# Mutating a minibinder against a *Bacillus pacificus* methyl-accepting chemotaxis protein

The binder covered a long, helical surface of its target, a methyl-accepting chemotaxis protein from *Bacillus pacificus*. Isoleucines, leucines and valines made this surface largely hydrophobic, with a phenylalanine at one end and threonines and glutamates along the way.

Target sequence: MAELKSSEGNGRLNSLQQMMNTTKQSMSMVKLEVVDLKEKAIKIKEIAVLVTSIAEQTNLLALNAAIEAARAGERGKGFAVVAGEVRKLAESTKKEVQEVLGLIDGINQKVYSISDSVINTNGLAL

Starting binder sequence: SPSFADLLREAARLAHEAFAYAARLGHPEIGGQVYELRKQISRVAIRYAYSLGANDERDKEDLREIIRKIRELADRLDEIAAS

The two are predicted to dock like this:
Amino acid sequence: MAELKSSEGNGRLNSLQQMMNTTKQSMSMVKLEVVDLKEKAIKIKEIAVLVTSIAEQTNLLALNAAIEAARAGERGKGFAVVAGEVRKLAESTKKEVQEVLGLIDGINQKVYSISDSVINTNGLAL
Amino acid sequence: SPSFADLLREAARLAHEAFAYAARLGHPEIGGQVYELRKQISRVAIRYAYSLGANDERDKEDLREIIRKIRELADRLDEIAAS
Repeated sequence: MAELKSSEGNGRLNSLQQMMNTTKQSMSMVKLEVVDLKEKAIKIKEIAVLVTSIAEQTNLLALNAAIEAARAGERGKGFAVVAGEVRKLAESTKKEVQEVLGLIDGINQKVYSISDSVINTNGLAL
Repeated sequence: SPSFADLLREAARLAHEAFAYAARLGHPEIGGQVYELRKQISRVAIRYAYSLGANDERDKEDLREIIRKIRELADRLDEIAAS
């Protein structure tokens, strides 16, 4: 009777150890995925910065185009309208980039939270 | 092969140069066509960012097509300048 209960107890301990090892392996995979997501977020932030720089250059282009339109006289009148539209594009693009940067901040906050949870879970499984 | 950022820089550079060229020639029709392509560049870049680059090759191909169209408009401006 005692040997059967002791053998059952050892079998349950082995099952718990296997479950703990599987949990540790799963947390390691989650950590790798979090690192990959962090790397993607960094790359997208770089694109957002580049789009902002392009929008600022577009603003300068609109000013220069207005100057060239003035030099062309009557032939340049239609271009003054286009130059105004180019400036509106620059401003709307900058606004959209701010929304993207806000999303990236949100992603980075979730990445931090997940990383913290992985560290705490691995500590508990030790 | 070029990254999305490389293609974005190239597309923007060509659009800015073609627009300035159209302005110097006083050609608002081609200038307007370049402006519409510049809008498409911004739309592709924002879409790429919202997707976290999930469709990298599709978005790159869209930029390559835009680049091709800008070059065609620049060629038309060269013909106009030569006439």

The 83-residue binder met the target mainly through its first two helices and the loop after the second. Each trial applied mutations to the running best, initially the starting design, and was compared with it. All structures and outcomes here were computed, and none was checked by experiment.

## Trial 1: leucine 25 to phenylalanine, isoleucine 46 to valine

Predicted affinity was lower, and neither mutation was kept. In helix 1, Leu25 had grazed target Arg75, whereas phenylalanine found no lasting contact. In helix 2, the smaller Val46 still lay against target Glu96, and binder Ser42 gained a hydrogen bond to target Thr93. These contacts did not clearly explain the decline.

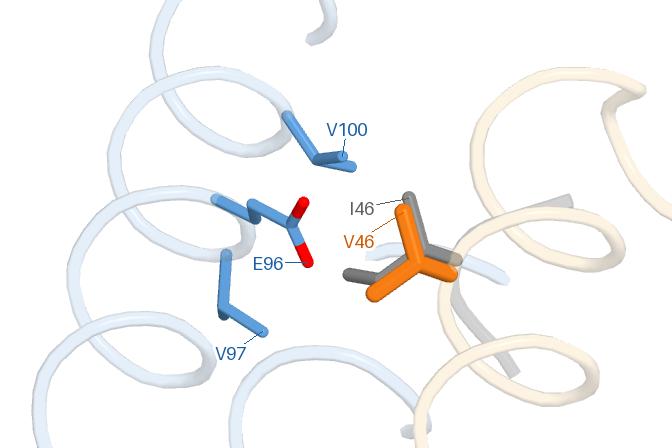
Isoleucine 46 to valine, with the old side chain in gray, the new one in orange, and target Glu96, Val97 and Val100 in blue. The close-ups each come from a single predicted structure, whose polar contacts are dashed; a bond that most other predictions lack is treated as absent in the text.

## Trial 2: alanine 12 to serine, serine 42 to threonine

Computed binding was essentially unchanged, so the starting design stayed. Ser12 in helix 1 rested on target Ile54 as alanine had. Thr42 in helix 2, a methyl group larger than serine, made firmer contact with target Thr93, and binder Tyr35 gained a hydrogen bond to the backbone of target Glu85, without net benefit.

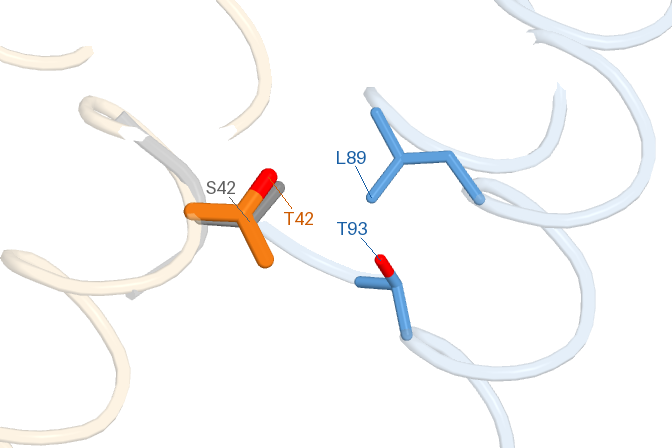
Serine 42 to threonine, beside target Leu89 and Thr93.

## Trial 3: arginine 24 to glutamate, leucine 52 to serine

This variant was a far poorer predicted binder and was dropped. Arg24 in helix 1 had brushed target Glu68, while loop residue Leu52 had covered target Ile44 and Ile107. The mutant could not be placed reliably, so lost hydrophobic contact and charge repulsion were only possible explanations.

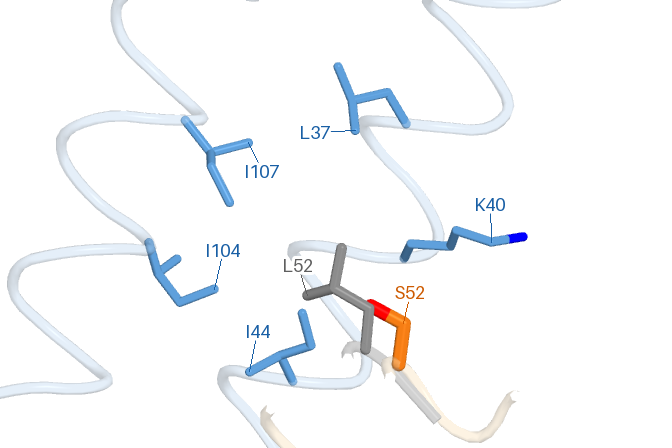
Leucine 52 to serine, near target Leu37, Ile44, Ile104 and Ile107.

## Trial 4: alanine 5 to serine, arginine 24 to glutamate

The pair was expected to reduce affinity and was set aside. Ser5 in helix 1, like alanine, only skimmed target Ile47 and Leu50, and Glu24 had no stable partner. Binder His16 lost its contact with target Gln57 and its hydrogen bond to target Thr58. Since Glu24 appeared here with a milder penalty, Ser52 probably contributed to the previous trial's large loss.

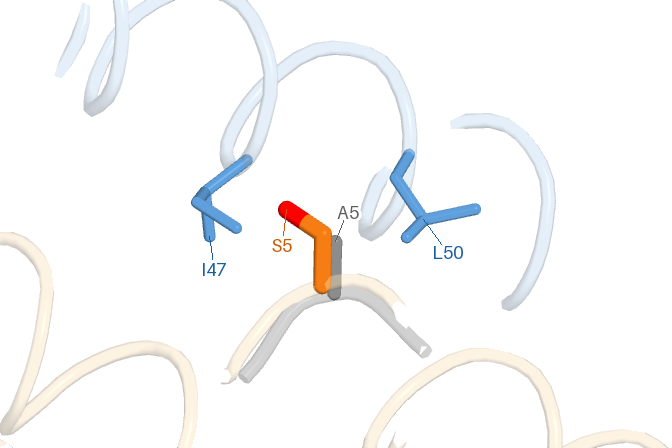
Alanine 5 to serine, next to target Ile47 and Leu50.

## Trial 5: arginine 24 to glutamine, leucine 52 to phenylalanine

Computed binding went down, leaving the running best unchanged. Gln24 kept a faint contact with target Glu68. Phe52 reached target Lys40 and Ala41 as well as Ile44 and Ile107. The ring may have fitted less comfortably despite its wider reach, or the charge of Arg24 may have mattered.

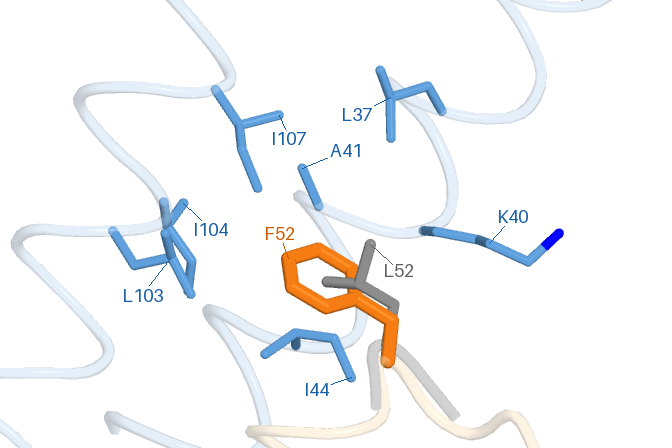
Leucine 52 to phenylalanine, among target Lys40, Ala41, Ile44 and Ile107.

## Trial 6: alanine 23 to glycine, tyrosine 50 to arginine

Predicted affinity was higher, and both mutations were carried forward. In helix 2, Tyr50 had hydrogen-bonded to target Glu99 and leaned on target Val100 and Leu103. Arginine instead formed a salt bridge with Glu99, and binder Ser42 gained a hydrogen bond to target Thr93. Gly23 in helix 1 retained little of alanine's contact with target Phe79. Pairing opposite charges plausibly outweighed the lost packing.

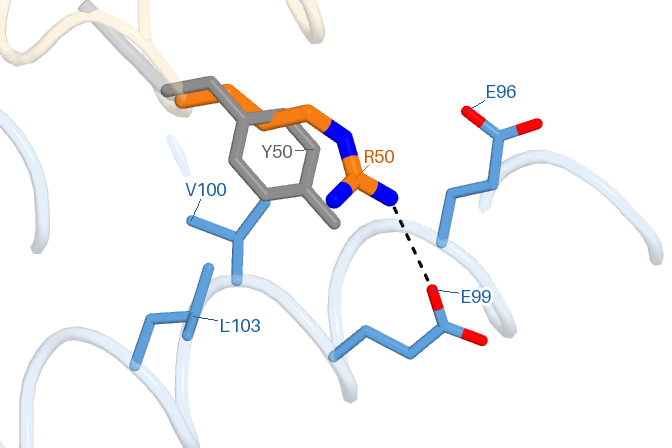
Tyrosine 50 to arginine, with target Glu96, Glu99, Val100 and Leu103.

## Trial 7: phenylalanine 19 to tyrosine, arginine 38 to alanine

The variant was predicted to bind much more weakly and was discarded. In helix 1, Tyr19 kept target Ala65, Phe79, Val82 and Val86 as partners and hydrogen-bonded to the backbone of target Ala83, but lost target Leu61. In helix 2, Ala38 gave up arginine's hydrogen bond to target Thr58 and most of its contact with target Leu89. Either a hydroxyl in a hydrophobic patch or the shortened side chain could have been costly.

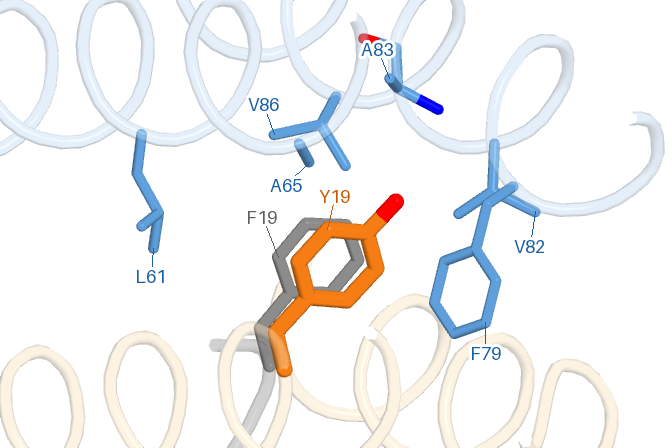
Phenylalanine 19 to tyrosine, amid target Leu61, Ala65, Phe79, Val82, Ala83 and Val86.

## Trial 8: histidine 27 to asparagine, glycine 53 to alanine

Computed binding went up, and this became the running best. Both loop positions remained marginal, with Asn27 near target Phe79 and Ala53 near target Ile44, while binder His16 gained packing against target Thr58. The direct contacts explained little, though alanine, being less flexible than glycine, may have steadied its loop.

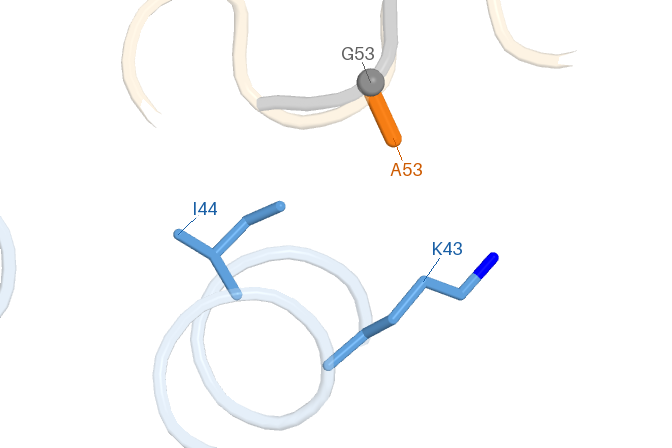
Glycine 53 to alanine, near target Lys43 and Ile44.

## Trial 9: lysine 39 to phenylalanine, isoleucine 46 to tyrosine

Predicted affinity was far lower, so neither helix 2 mutation was retained. Phe39 lay on target Leu89 as lysine had. Tyr46 kept target Glu96, exchanged target Val97 for Val100, and hydrogen-bonded to target Glu99. Binder Arg43 also gained a salt bridge with target Glu96. These apparently useful contacts left the loss unexplained.

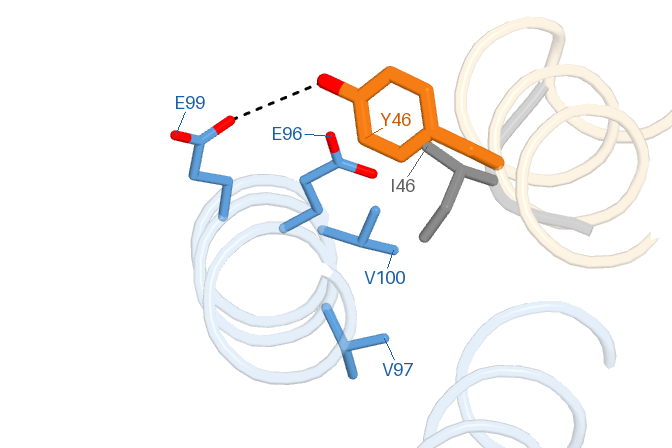
Isoleucine 46 to tyrosine, facing target Glu96, Val97, Glu99 and Val100.

## Trial 10: isoleucine 46 to glycine, arginine 50 to valine

Computed binding fell sharply, and the running best stood. Neither new residue held a contact with the target. Gone were the packing of Ile46 on target Glu96 and Val97, the salt bridge from Arg50 to target Glu99, and the hydrogen bond from binder Ser42 to target Thr93. Glycine may also have loosened helix 2.

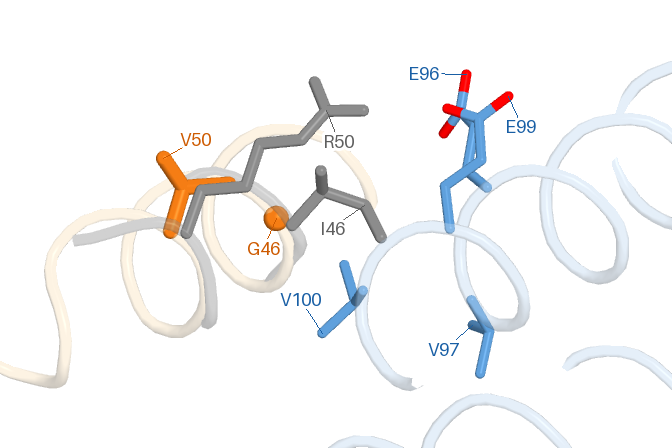
Isoleucine 46 to glycine and arginine 50 to valine, opposite target Glu96, Val97, Glu99 and Val100.

## Trial 11: phenylalanine 19 to asparagine, glycine 23 to serine

These mutations were expected to reduce affinity greatly and were rejected. Phe19 had nestled among target Ala65, Phe79, Val82, Ala83 and Val86, while Gly23 only grazed Phe79. No dependable binding arrangement emerged, plausibly because a small polar amide could not replace a ring in that hydrophobic cluster.

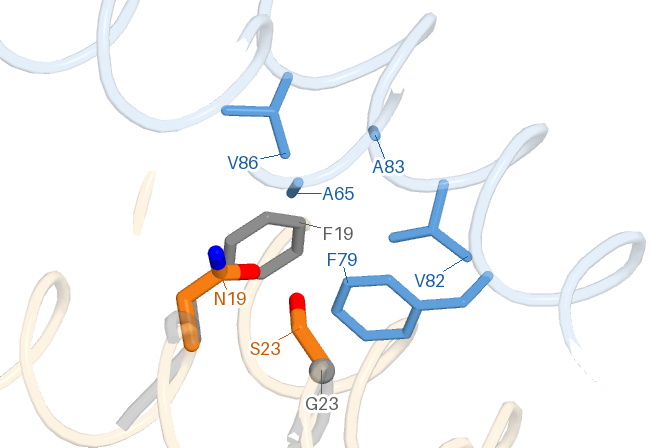
Phenylalanine 19 to asparagine and glycine 23 to serine, overlaid on the earlier design's pose, with target Ala65, Phe79, Val82, Ala83 and Val86.

## Trial 12: glycine 31 to tyrosine, alanine 49 to phenylalanine

The result was a much poorer predicted binder, which was not kept. In helix 2, Gly31 had lightly touched target Phe79 and Val82, and Ala49 had rested on target Val100. Either new ring might have crowded the interface, but the mutant's placement was too uncertain to tell.

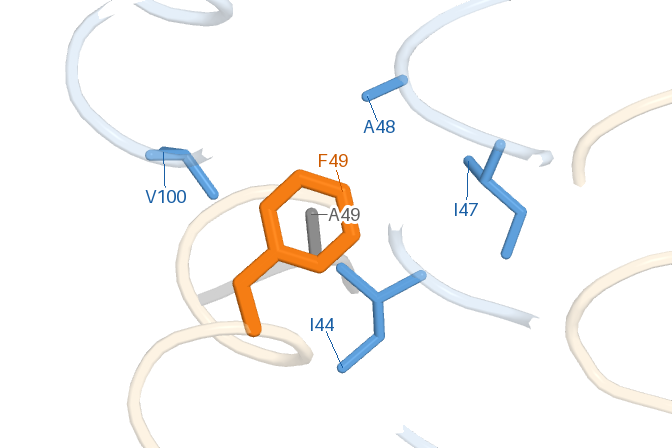
Alanine 49 to phenylalanine, with target Ile44, Ile47, Ala48 and Val100.

## Trial 13: histidine 16 to phenylalanine, tyrosine 35 to leucine

Weaker binding was predicted, and both mutations were dropped. In helix 1, Phe16 kept target Leu61 but lost target Gln57 and Thr58, including a hydrogen bond its ring could not make. In helix 2, Leu35 held target Glu85 and Val86 but no longer reached Leu89. Binder Ser42 also lost its bond to target Thr93.

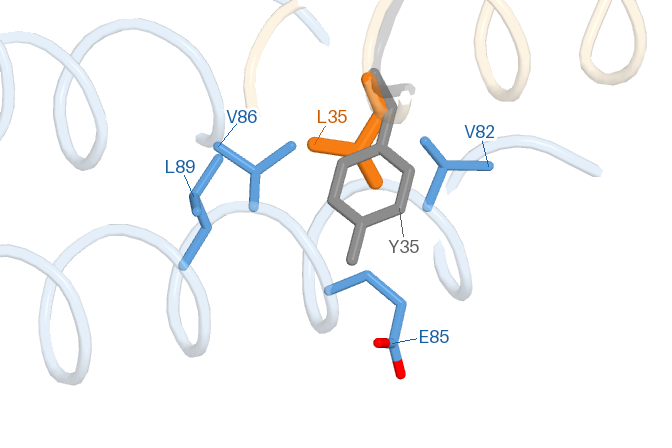
Tyrosine 35 to leucine, beside target Val82, Glu85, Val86 and Leu89.

## Trial 14: proline 28 to alanine, lysine 39 to proline

Predicted affinity dropped steeply, so the running best remained. Pro28, early in helix 2, had sat against target Gly78 and Phe79, whereas alanine scarcely reached Phe79. Pro39 still met target Leu89, but a mid-helix proline breaks backbone hydrogen bonding and may have distorted the binder. Binder His16 lost target Gln57 and Thr58, although binder Leu8 gained target Ile47.

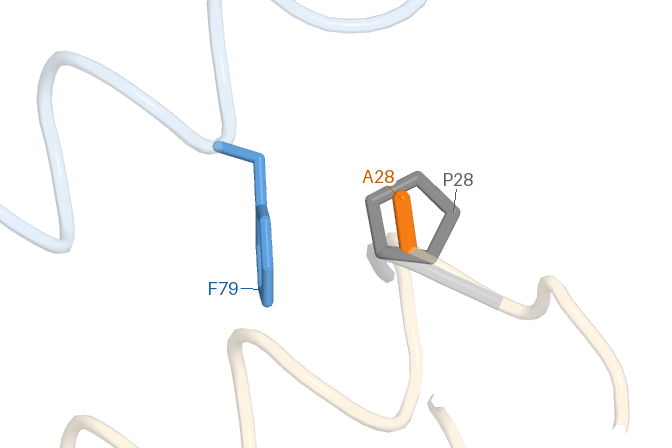
Proline 28 to alanine near target Phe79, with the old binder overlaid on the new pose.

## Trial 15: serine 42 to alanine, alanine 49 to methionine

The variant was predicted to bind more tightly and became the running best. Where Ala49 had met only target Val100, methionine also reached target Ile44, Ile47 and Ala48, and binder Arg50 gained contact with Val100. Ala42 could not hydrogen-bond to target Thr93. Binder His16 lost its bond to target Thr58, and binder Arg38 and Ile46 lost packing on target Leu89 and Val97, respectively. Better filling of a hydrophobic patch probably outweighed these losses.

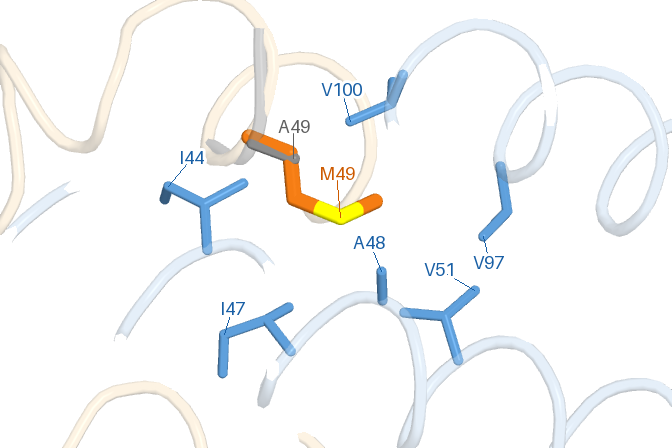
Alanine 49 to methionine, among target Ile44, Ile47, Ala48 and Val100.

## Trial 16: histidine 16 to asparagine, glycine 23 to alanine

Predicted affinity stayed about level, and the pair was not adopted. Asn16 kept target Leu61 but lost Gln57, while restoring Ala23 recovered packing on target Phe79. The effects may have been small or may have cancelled.

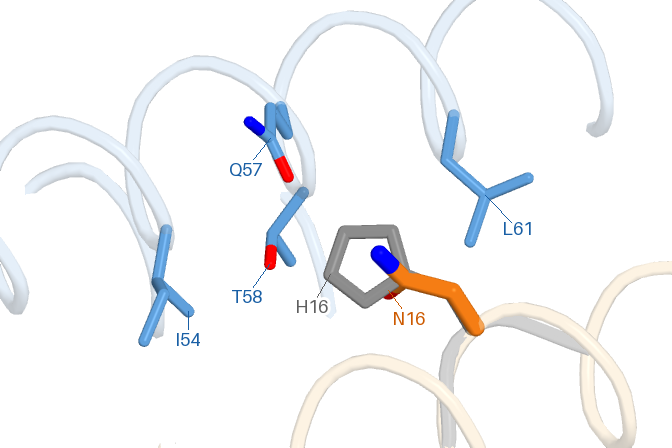
Histidine 16 to asparagine, alongside target Ile54, Gln57, Thr58 and Leu61.

## Trial 17: alanine 20 to glutamate, methionine 49 to phenylalanine

Computed binding went down greatly, and the variant was discarded. It had no reliable placement on the target. Glu20 added charge to helix 1 where alanine had brushed target Leu61, and Phe49 put a rigid ring where flexible methionine had fitted. Both Phe49 variants fared badly, suggesting a shape mismatch, although each carried a second mutation.

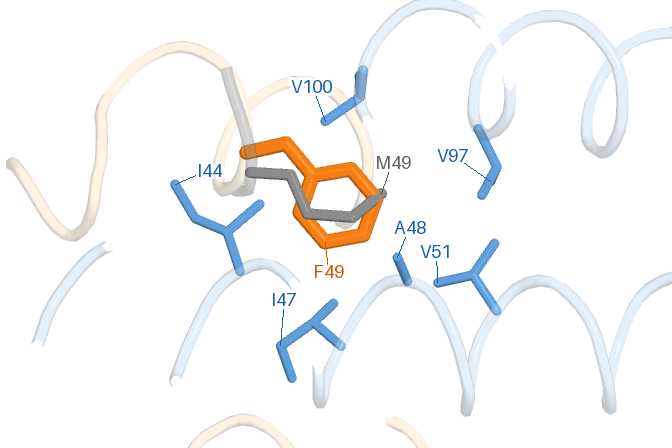
Methionine 49 to phenylalanine, with target Ile44, Ile47, Ala48 and Val100.

## The final design and the target's preferences

The overall best came from trial 15 and was a far better predicted binder than the start, with a confidently modelled interface. It carried alanine 23 to glycine, histidine 27 to asparagine, serine 42 to alanine, alanine 49 to methionine, tyrosine 50 to arginine and glycine 53 to alanine.

Final binder sequence: SPSFADLLREAARLAHEAFAYAGRLGNPEIGGQVYELRKQIARVAIRYMRSLAANDERDKEDLREIIRKIRELADRLDEIAAS

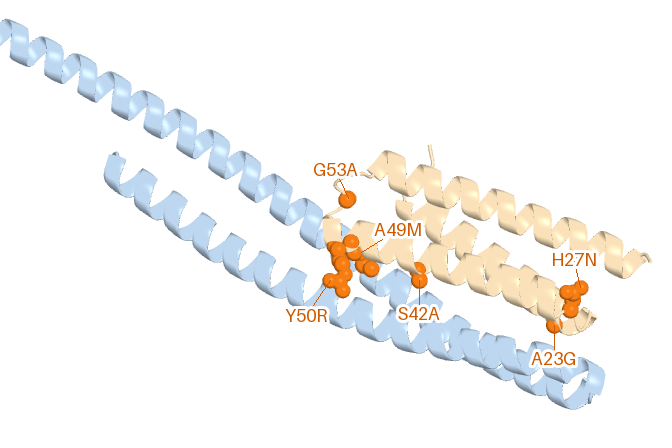
The final complex, with the target in pale blue, the binder in pale orange, and side chains that differ from the start as orange spheres.

Because mutations came in pairs, preferences at single positions remained inferences. The predictions favored hydrophobic binder residues at both ends of the interface: Phe19 in the cluster around target Phe79 and Val82, flexible Met49 between target Ile44 and Val100, and Leu52 on target Ile107. Binder Phe4 and Leu8, never varied, covered target Ile47, Leu50 and Ile54, while binder Pro28, Tyr35 and Ile46 supplied packing along helix 2.

Polar target residues appeared to want matching partners, with positively charged binder Arg50 at target Glu99 and long, hydrogen-bonding binder Arg38 at target Thr58. The predictions disfavored binders with more polar residues at 19 or 52, aromatic rings at 31, 46, 49 or 52, shortened side chains at 38 or 46, or a proline in the middle of helix 2.